Scientist: An arginine in a loop, with a methionine close by on either side, marks this site on the putative NrdI-like protein of Streptococcus pneumoniae. The design facing it is a minibinder of 64 residues.

Target sequence: MKTISLVYISLSGNTESFVTRLKDYLLSQYKRIEVQKIHIKDLVKEGKNFYEMDHPYVAFLPTYLEGGNGVDNGDVEILTTPVGDFIAYGNNASKCFGVVGSGNRNFNNQYCLTAKQYSQRFGFPVLADFEMRGMLEDIKHVAAIIADLYELEKEN

Starting binder: MAKKLTKQQKQERALQGYHSIVDILEQAGIKLKKQDIDPKFNKEYAKSIKELKKIGDKLDKKVQ

Co-folded model of the target and the binder:
């Protein structure tokens, strides 16, 4: 039994839609797996303390920025900072396989910039990116990356 | 010649556009809320965005 943890924050429903469909897709394609969705906003809203992960996870980050132009380091993360606080807690950064970024290409150089900022801050890779809620092709792509990272066994 | 898109891919691209536009409007509302000049207007604006997202959700369910 392999436990996959999808750590995310969703403010507009976009990331929630993606991770829910990703979980369903993984469960349909791989055997002897468990998929946990960890919505950081729910932890904060419930007043729960952060905790150390006891197994690897993948982080999912939408992009909300204040200031800047995507080029000169003036871009400030807003609304999603509790995810960074969770990753920084204890040894959680060392348990993160990487981050999947999401954004809106209409924001040009700021597209998925928060995920890139996290990769630079914590040292783990940007694994993939997608626009808004993602397409089926994005789901399949990220699932394949996760399957490789966790060494999953396909259903026959 | 470029690869021809399936019916589902065409529909997904159209909906991605829908969600992208709603996101632009929503991020404008986040800026208005932060300024906190007119909380009643901000509440009505957020309510309008919520309805646009509901419409998007219904359309997402029709894509196969």
């Amino acid at each position: 039994m392999k436990t996959i943890s999808l750590v995310y924050i969703s403010l507009s429903g976009n990331t929630e839609s993606f991770v829910t469909r990703l979980k369903d897709y993984l469960l349909s394609q791989y055997k002897r797996i468990e998929v946990q969705k960890i919505h950081i906003k729910d932890l904060v809203k419930e007043g729960k303390n952060f905790y150390e992960m006891d197994h690897p996870y993948v982080a999912f980050l939408p992009t909300y920025l204040e200031g800047g132009n995507g080029v000169d380091n003036g871009d400030v993360e807003i609304l999603t900072t509790p995810v960074g606080d969770f990753i920084a807690y204890g040894n959680n950064a060392s348990k993160c396989f990487g981050v999947v970024g999401s954004g809106n290409r209409n924001f040009n150089n700021q597209y998925c910039l928060t995920a890139k900022q996290y990769s630079q801050r914590f040292g783990f890779p940007v694994l993939a990116d997608f626009e808004m809620r993602g397409m089926l092709e994005d789901i399949k792509h990220v699932a394949a990356i996760i399957a490789d990272l966790y060494e999953l066994e396909k259903e026959n | 010649m470029a690869k021809k898109l399936t019916k589902q891919q065409k529909q997904e691209r159209a909906l991605q556009g829908y969600h992208s536009i709603v996101d632009i409007l929503e991020q404008a509302g986040i800026k208005l809320k932060k300024q906190d000049i007119d909380p009643k207007f901000n509440k009505e604006y957020a309510k309008s965005i919520k309805e646009l997202k509901k419409i998007g959700d219904k359309l997402d369910k029709k894509v196969q």

How do they fit together?

Colleague: Every structure and outcome here is computed, not measured. The binder's first helix runs across target loops carrying Tyr64, Asn104, Phe107, Met132 and Met135. From its second helix, Asp57 and Asp60 form salt bridges with that arginine, Arg133.

Scientist: Binder His19, in the first helix, rests against target Met132 and Arg133. What does His19 to Phe do?

Colleague: It scores far below the start, which remains the current lead. The binder can no longer be placed reliably on the target, so there are no trustworthy contacts to explain the drop.

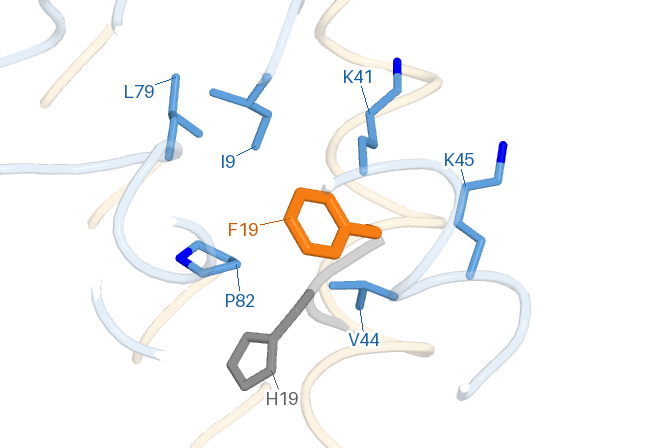
His19 to Phe, with the old binder overlaid on the new pose, the old side chain gray, the new one orange, and target residues including Ile9, Val44 and Leu79 blue. These views use one predicted model apiece and draw its polar contacts as dashes; only those that persist from model to model count as bonds in the text.

Scientist: Binder Ser48, in the second helix, has no lasting contact with the target. What about Ser48 to His?

Colleague: Predicted binding is weaker, so Ser48 stays. Histidine finds no steady partner either, while binder Asp60 now also presses against target Arg133. The contacts don't account for the loss.

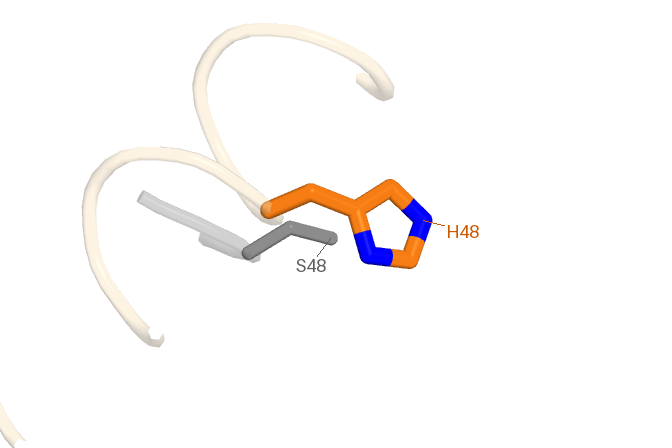
Ser48 to His, with no target residue near enough to draw.

Scientist: And Asp60 to Glu, where the binder pairs with target Arg133?

Colleague: It scores about level, and Asp60 is retained. Glutamate keeps that salt bridge, adds one to target Arg21 and hydrogen bonds to Ser17, presumably through its longer reach. Binder Gln16, though, loses touch with target Met135. Extra polar contacts need not bring a net gain.

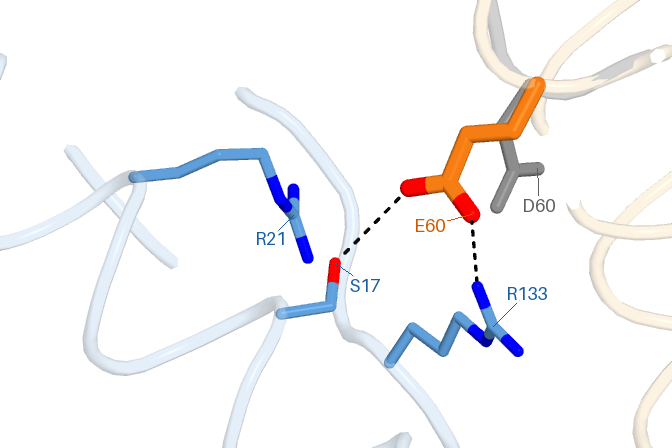
Asp60 to Glu beside target Ser17, Arg21 and Arg133.

Scientist: In the binder's first helix, Arg13 lies against target Met135. How does Arg13 to Lys fare?

Colleague: It comes out slightly ahead in the prediction and becomes the current lead. Lysine only grazes Met135, so the small gain has no evident source in the contacts.

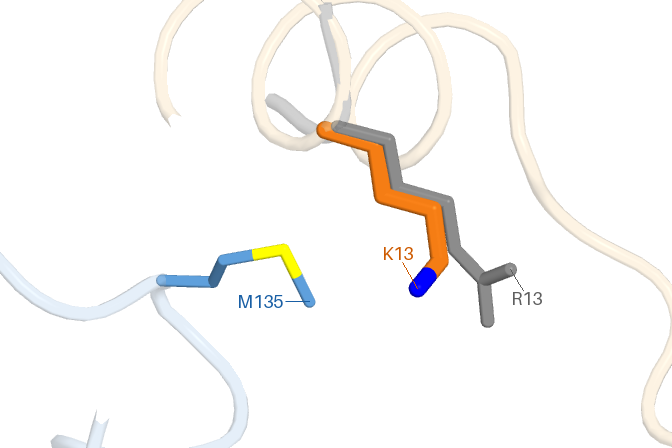
Arg13 to Lys beside target Met135.

Scientist: From that glancing contact with Met135, what happens with Lys13 to Tyr?

Colleague: This step scores below the current lead, which keeps Lys13. Tyrosine does settle against the methionine, a pairing aromatic rings often favor, but closer contact here apparently isn't enough to help.

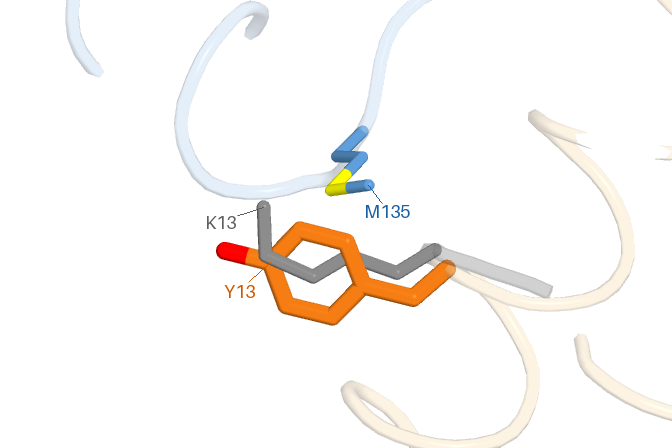
Lys13 to Tyr beside target Met135.

Scientist: Binder Ser20, midway along the first helix, makes a backbone hydrogen bond to target Asn104. What about Ser20 to Tyr?

Colleague: Predicted binding is far weaker, and serine stays. No dependable bound arrangement emerges. One possibility is that a large ring is hard to accommodate where the helix backbone comes so near the target.

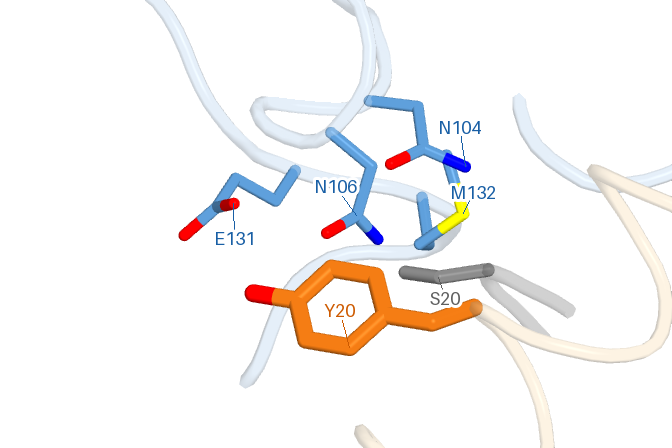
Ser20 to Tyr with target Asn104, Asn106, Glu131 and Met132.

Scientist: Lys53, in the binder's second helix, leans on target Ser12. What does Lys53 to Leu give?

Colleague: It falls far behind in the prediction and is dropped. The binder's placement becomes uncertain. Leucine lacks lysine's reach and charged tip, which may matter beside a polar serine, though that is only an inference.

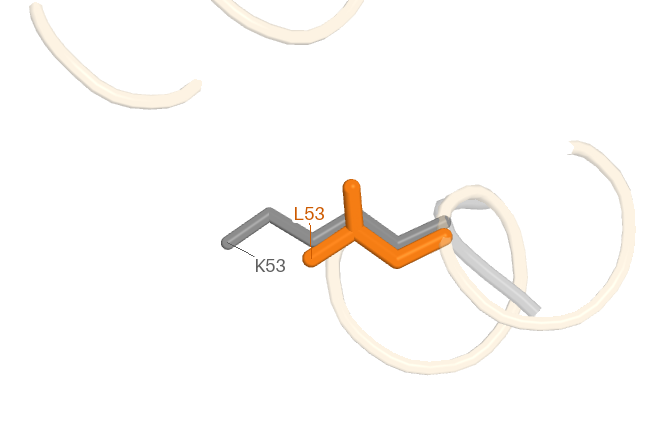
Lys53 to Leu, with the old binder overlaid on the new pose and no target residue within drawing range.

Scientist: Binder Gln16, in the first helix, touches target Glu131 and hydrogen bonds to its backbone. How about shortening it, Gln16 to Asn?

Colleague: Predicted binding is essentially unchanged, so Gln16 remains. Asparagine keeps the hydrogen bond but loses the packing. Binder Gln9 gains a hydrogen bond to target Glu137 and binder Glu12 meets target Leu136, while binder Lys34 loses its salt bridge with target Glu66. These shifts may cancel out.

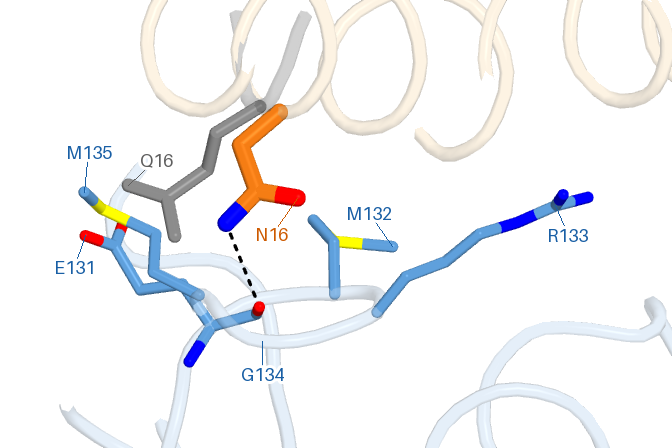
Gln16 to Asn beside the target stretch from Glu131 to Met135.

Scientist: Suppose His19 to Phe comes together with Ile37 to Pro. Binder His19 sits against target Met132 and Arg133, while Ile37, in a binder loop, has no stable target contact.

Colleague: The pair scores above the current lead, and both edits carry forward. Phe19 lies against the same target residues, Pro37 makes no steady contact, and binder Lys53 gains a hydrogen bond to target Ser12.

Phenylalanine suits methionine and the hydrocarbon stem of arginine, yet alone it fared very badly. Proline might stiffen the loop in a way that accommodates it, but position 13 has also changed since then, and proline is never tried alone. Neither edit can take the credit by itself.

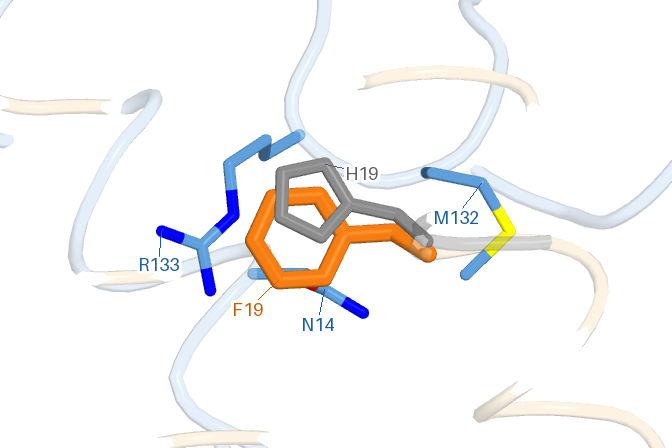
His19 to Phe with target Asn14, Met132 and Arg133.

Scientist: Binder Gln16 now simply rests on target Glu131. What does Gln16 to Arg do?

Colleague: Predicted binding is slightly stronger, making this the current lead. Arginine keeps the contact and adds a salt bridge with Glu131. The opposite charges plausibly help, though only a little.

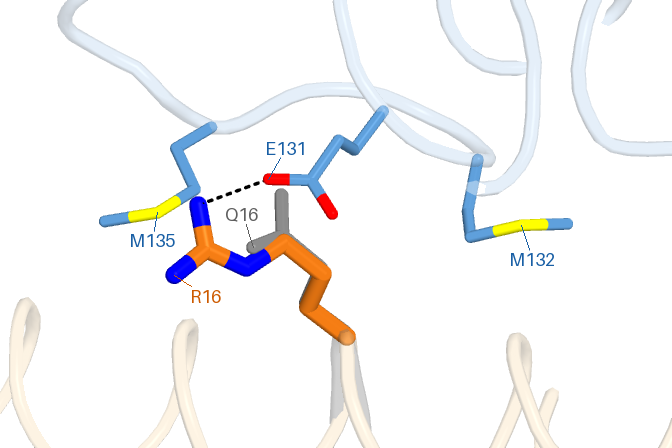
Gln16 to Arg with target Glu131, Met132 and Met135.

Scientist: What about Phe19 to Gln along with Lys53 to Leu? The binder's ring covers target Met132 and Arg133, and its lysine touches and hydrogen bonds to target Ser12.

Colleague: Together they score far below the current lead, and neither is kept. The prediction settles on no reliable placement. Lys53 to Leu had that effect alone, so this step can't tell us whether glutamine is tolerated at 19.

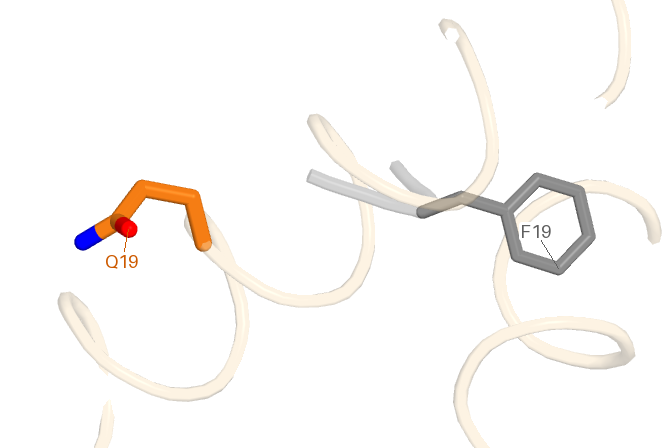
Phe19 to Gln, with the old binder overlaid on the new pose and no target residue close enough to show.

Scientist: In the current lead, binder Lys13 lies against target Met135. How does Lys13 to Tyr do in this setting?

Colleague: It comes out about even in the prediction, so lysine stays. Tyrosine contacts Met135, and binder Arg16 now does too. That might offset whatever tyrosine cost earlier; an edit's effect can depend on the sequence around it.

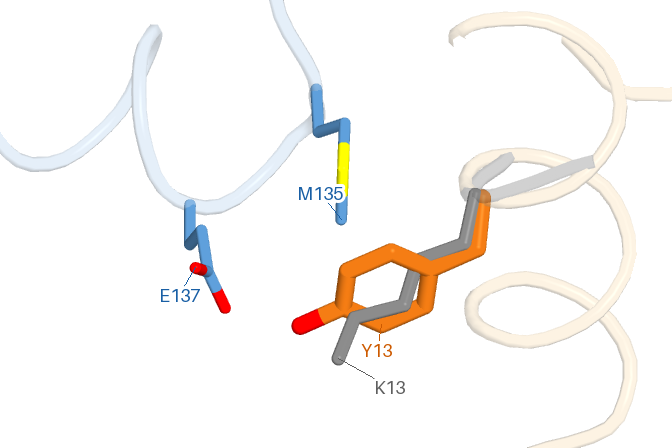
Lys13 to Tyr with target Met135 and Glu137.

Scientist: Binder Asp23, in the first helix, hydrogen bonds to target Asn104 and nestles against both it and Met132. What follows from Asp23 to Val?

Colleague: Predicted binding is much weaker, and aspartate is retained. Valine touches target Phe107 and Met132, but its side chain cannot hydrogen bond to Asn104. Binder Ser20 also parts from target Met132, Ile24 from target Asn106, and Gln27 from the backbone of target Thr63.

New contacts from binder Gln9, Arg16 and Glu26, to target Met135, Met132 and Tyr64 respectively, don't compensate. The aspartate's hydrogen bond probably helps seat this stretch of helix.

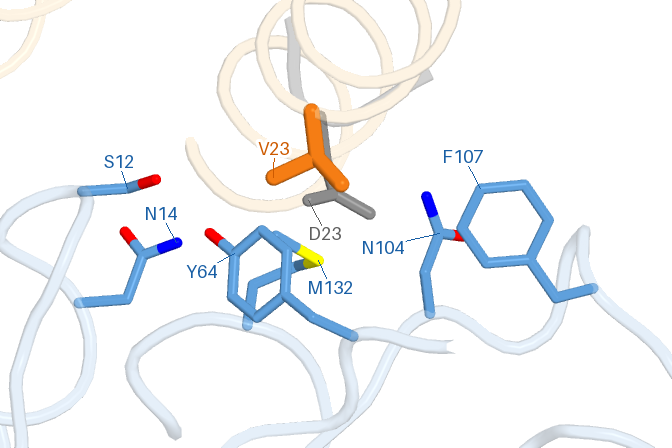
Asp23 to Val with target residues including Tyr64, Asn104, Phe107 and Met132.

Scientist: Binder Arg16 lies along target Glu131 and pairs with its charge. What about Arg16 to Asn?

Colleague: The two score about the same, and Arg16 stays. Asparagine instead touches target Met132 and hydrogen bonds to the backbone of Arg133 and Gly134. Binder Gln9 picks up target Met135 and Glu137, while binder Lys13 leaves Met135 and binder Ile30 leaves target Tyr64. The salt bridge seems replaceable by other polar contacts.

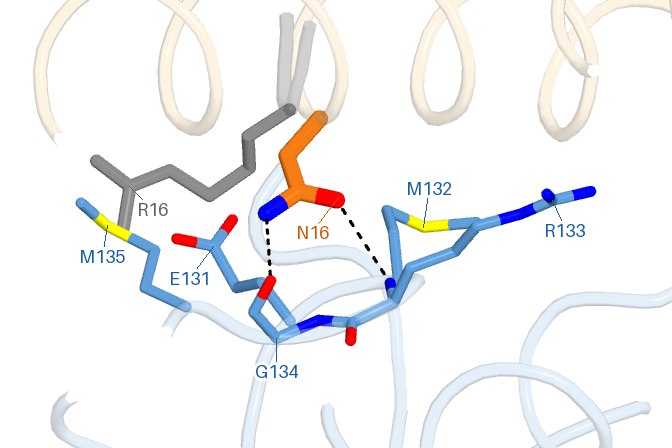
Arg16 to Asn beside target residues Glu131 through Met135.

Scientist: Binder Ser20 now touches target Met132 as well as making its backbone bond to Asn104. What does Ser20 to Tyr do here?

Colleague: It comes out far behind in the prediction, so serine remains. Tyrosine keeps the backbone bond, presses against target Asn104, Glu131 and Met132, and hydrogen bonds to Glu131. Binder Arg16 shifts its packing from Glu131 to Met132, and binder Lys53 and Asp60 gain hydrogen bonds to the target's Leu11 backbone and Ser17.

However, binder Glu12 loses its bond to the target's Leu136 backbone, and binder Ile30 loses target Tyr64. Losses on both sides of position 20 suggest that the ring unseats the helix, which would fit its earlier result too.

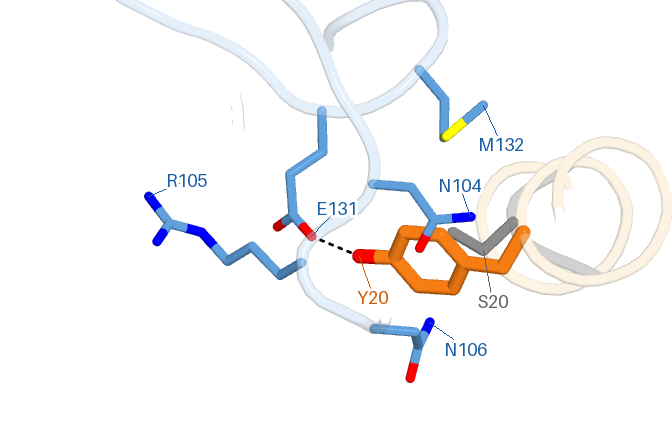
Ser20 to Tyr with target Asn104, Arg105, Asn106, Glu131 and Met132.

Scientist: Which design is best overall?

Colleague: The one carrying Arg13 to Lys, Gln16 to Arg, His19 to Phe and Ile37 to Pro. It scores far above the start, and its interface is predicted with moderate confidence.

Final binder: MAKKLTKQQKQEKALRGYFSIVDILEQAGIKLKKQDPDPKFNKEYAKSIKELKKIGDKLDKKVQ

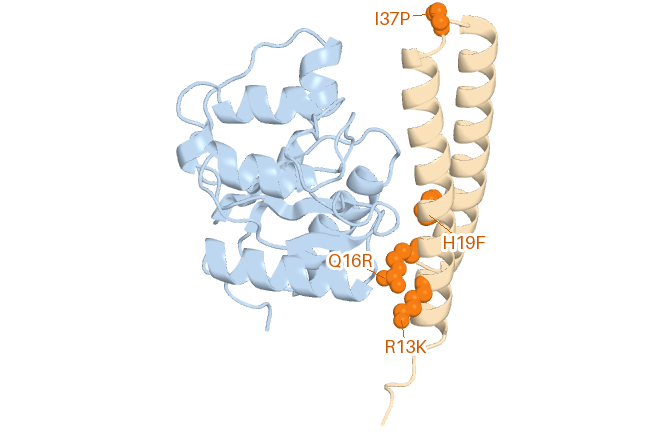
The whole final complex, with the target pale blue, the binder pale orange and side chains that differ from the start as orange spheres.

Scientist: So what does this target want from a binder?

Colleague: The predictions favor a helix seated closely against target Asn104 and Met132, with a small serine at binder position 20 and a hydrogen bonding aspartate at 23. They favor lysine at 53, reaching target Ser12. Phenylalanine at 19 covers target Met132 and Arg133, but is favored only in designs that also carry Pro37 and Lys13.

Binder position 16 accepts several polar side chains, with arginine slightly ahead of glutamine, and lysine has a small edge over arginine at 13. Either acidic residue serves at 60, joining Asp57 opposite target Arg133. Binder Ile24, Gln27 and Ile30 cover the target's Phe107 and Tyr64 region in the model, although no step tests them.

The predictions argue against tyrosine at 20, valine at 23, leucine at 53 and, for unclear reasons, histidine at 48. They favor preserving the close fit and polar contacts at the center of the site over adding bulk or hydrophobic surface there.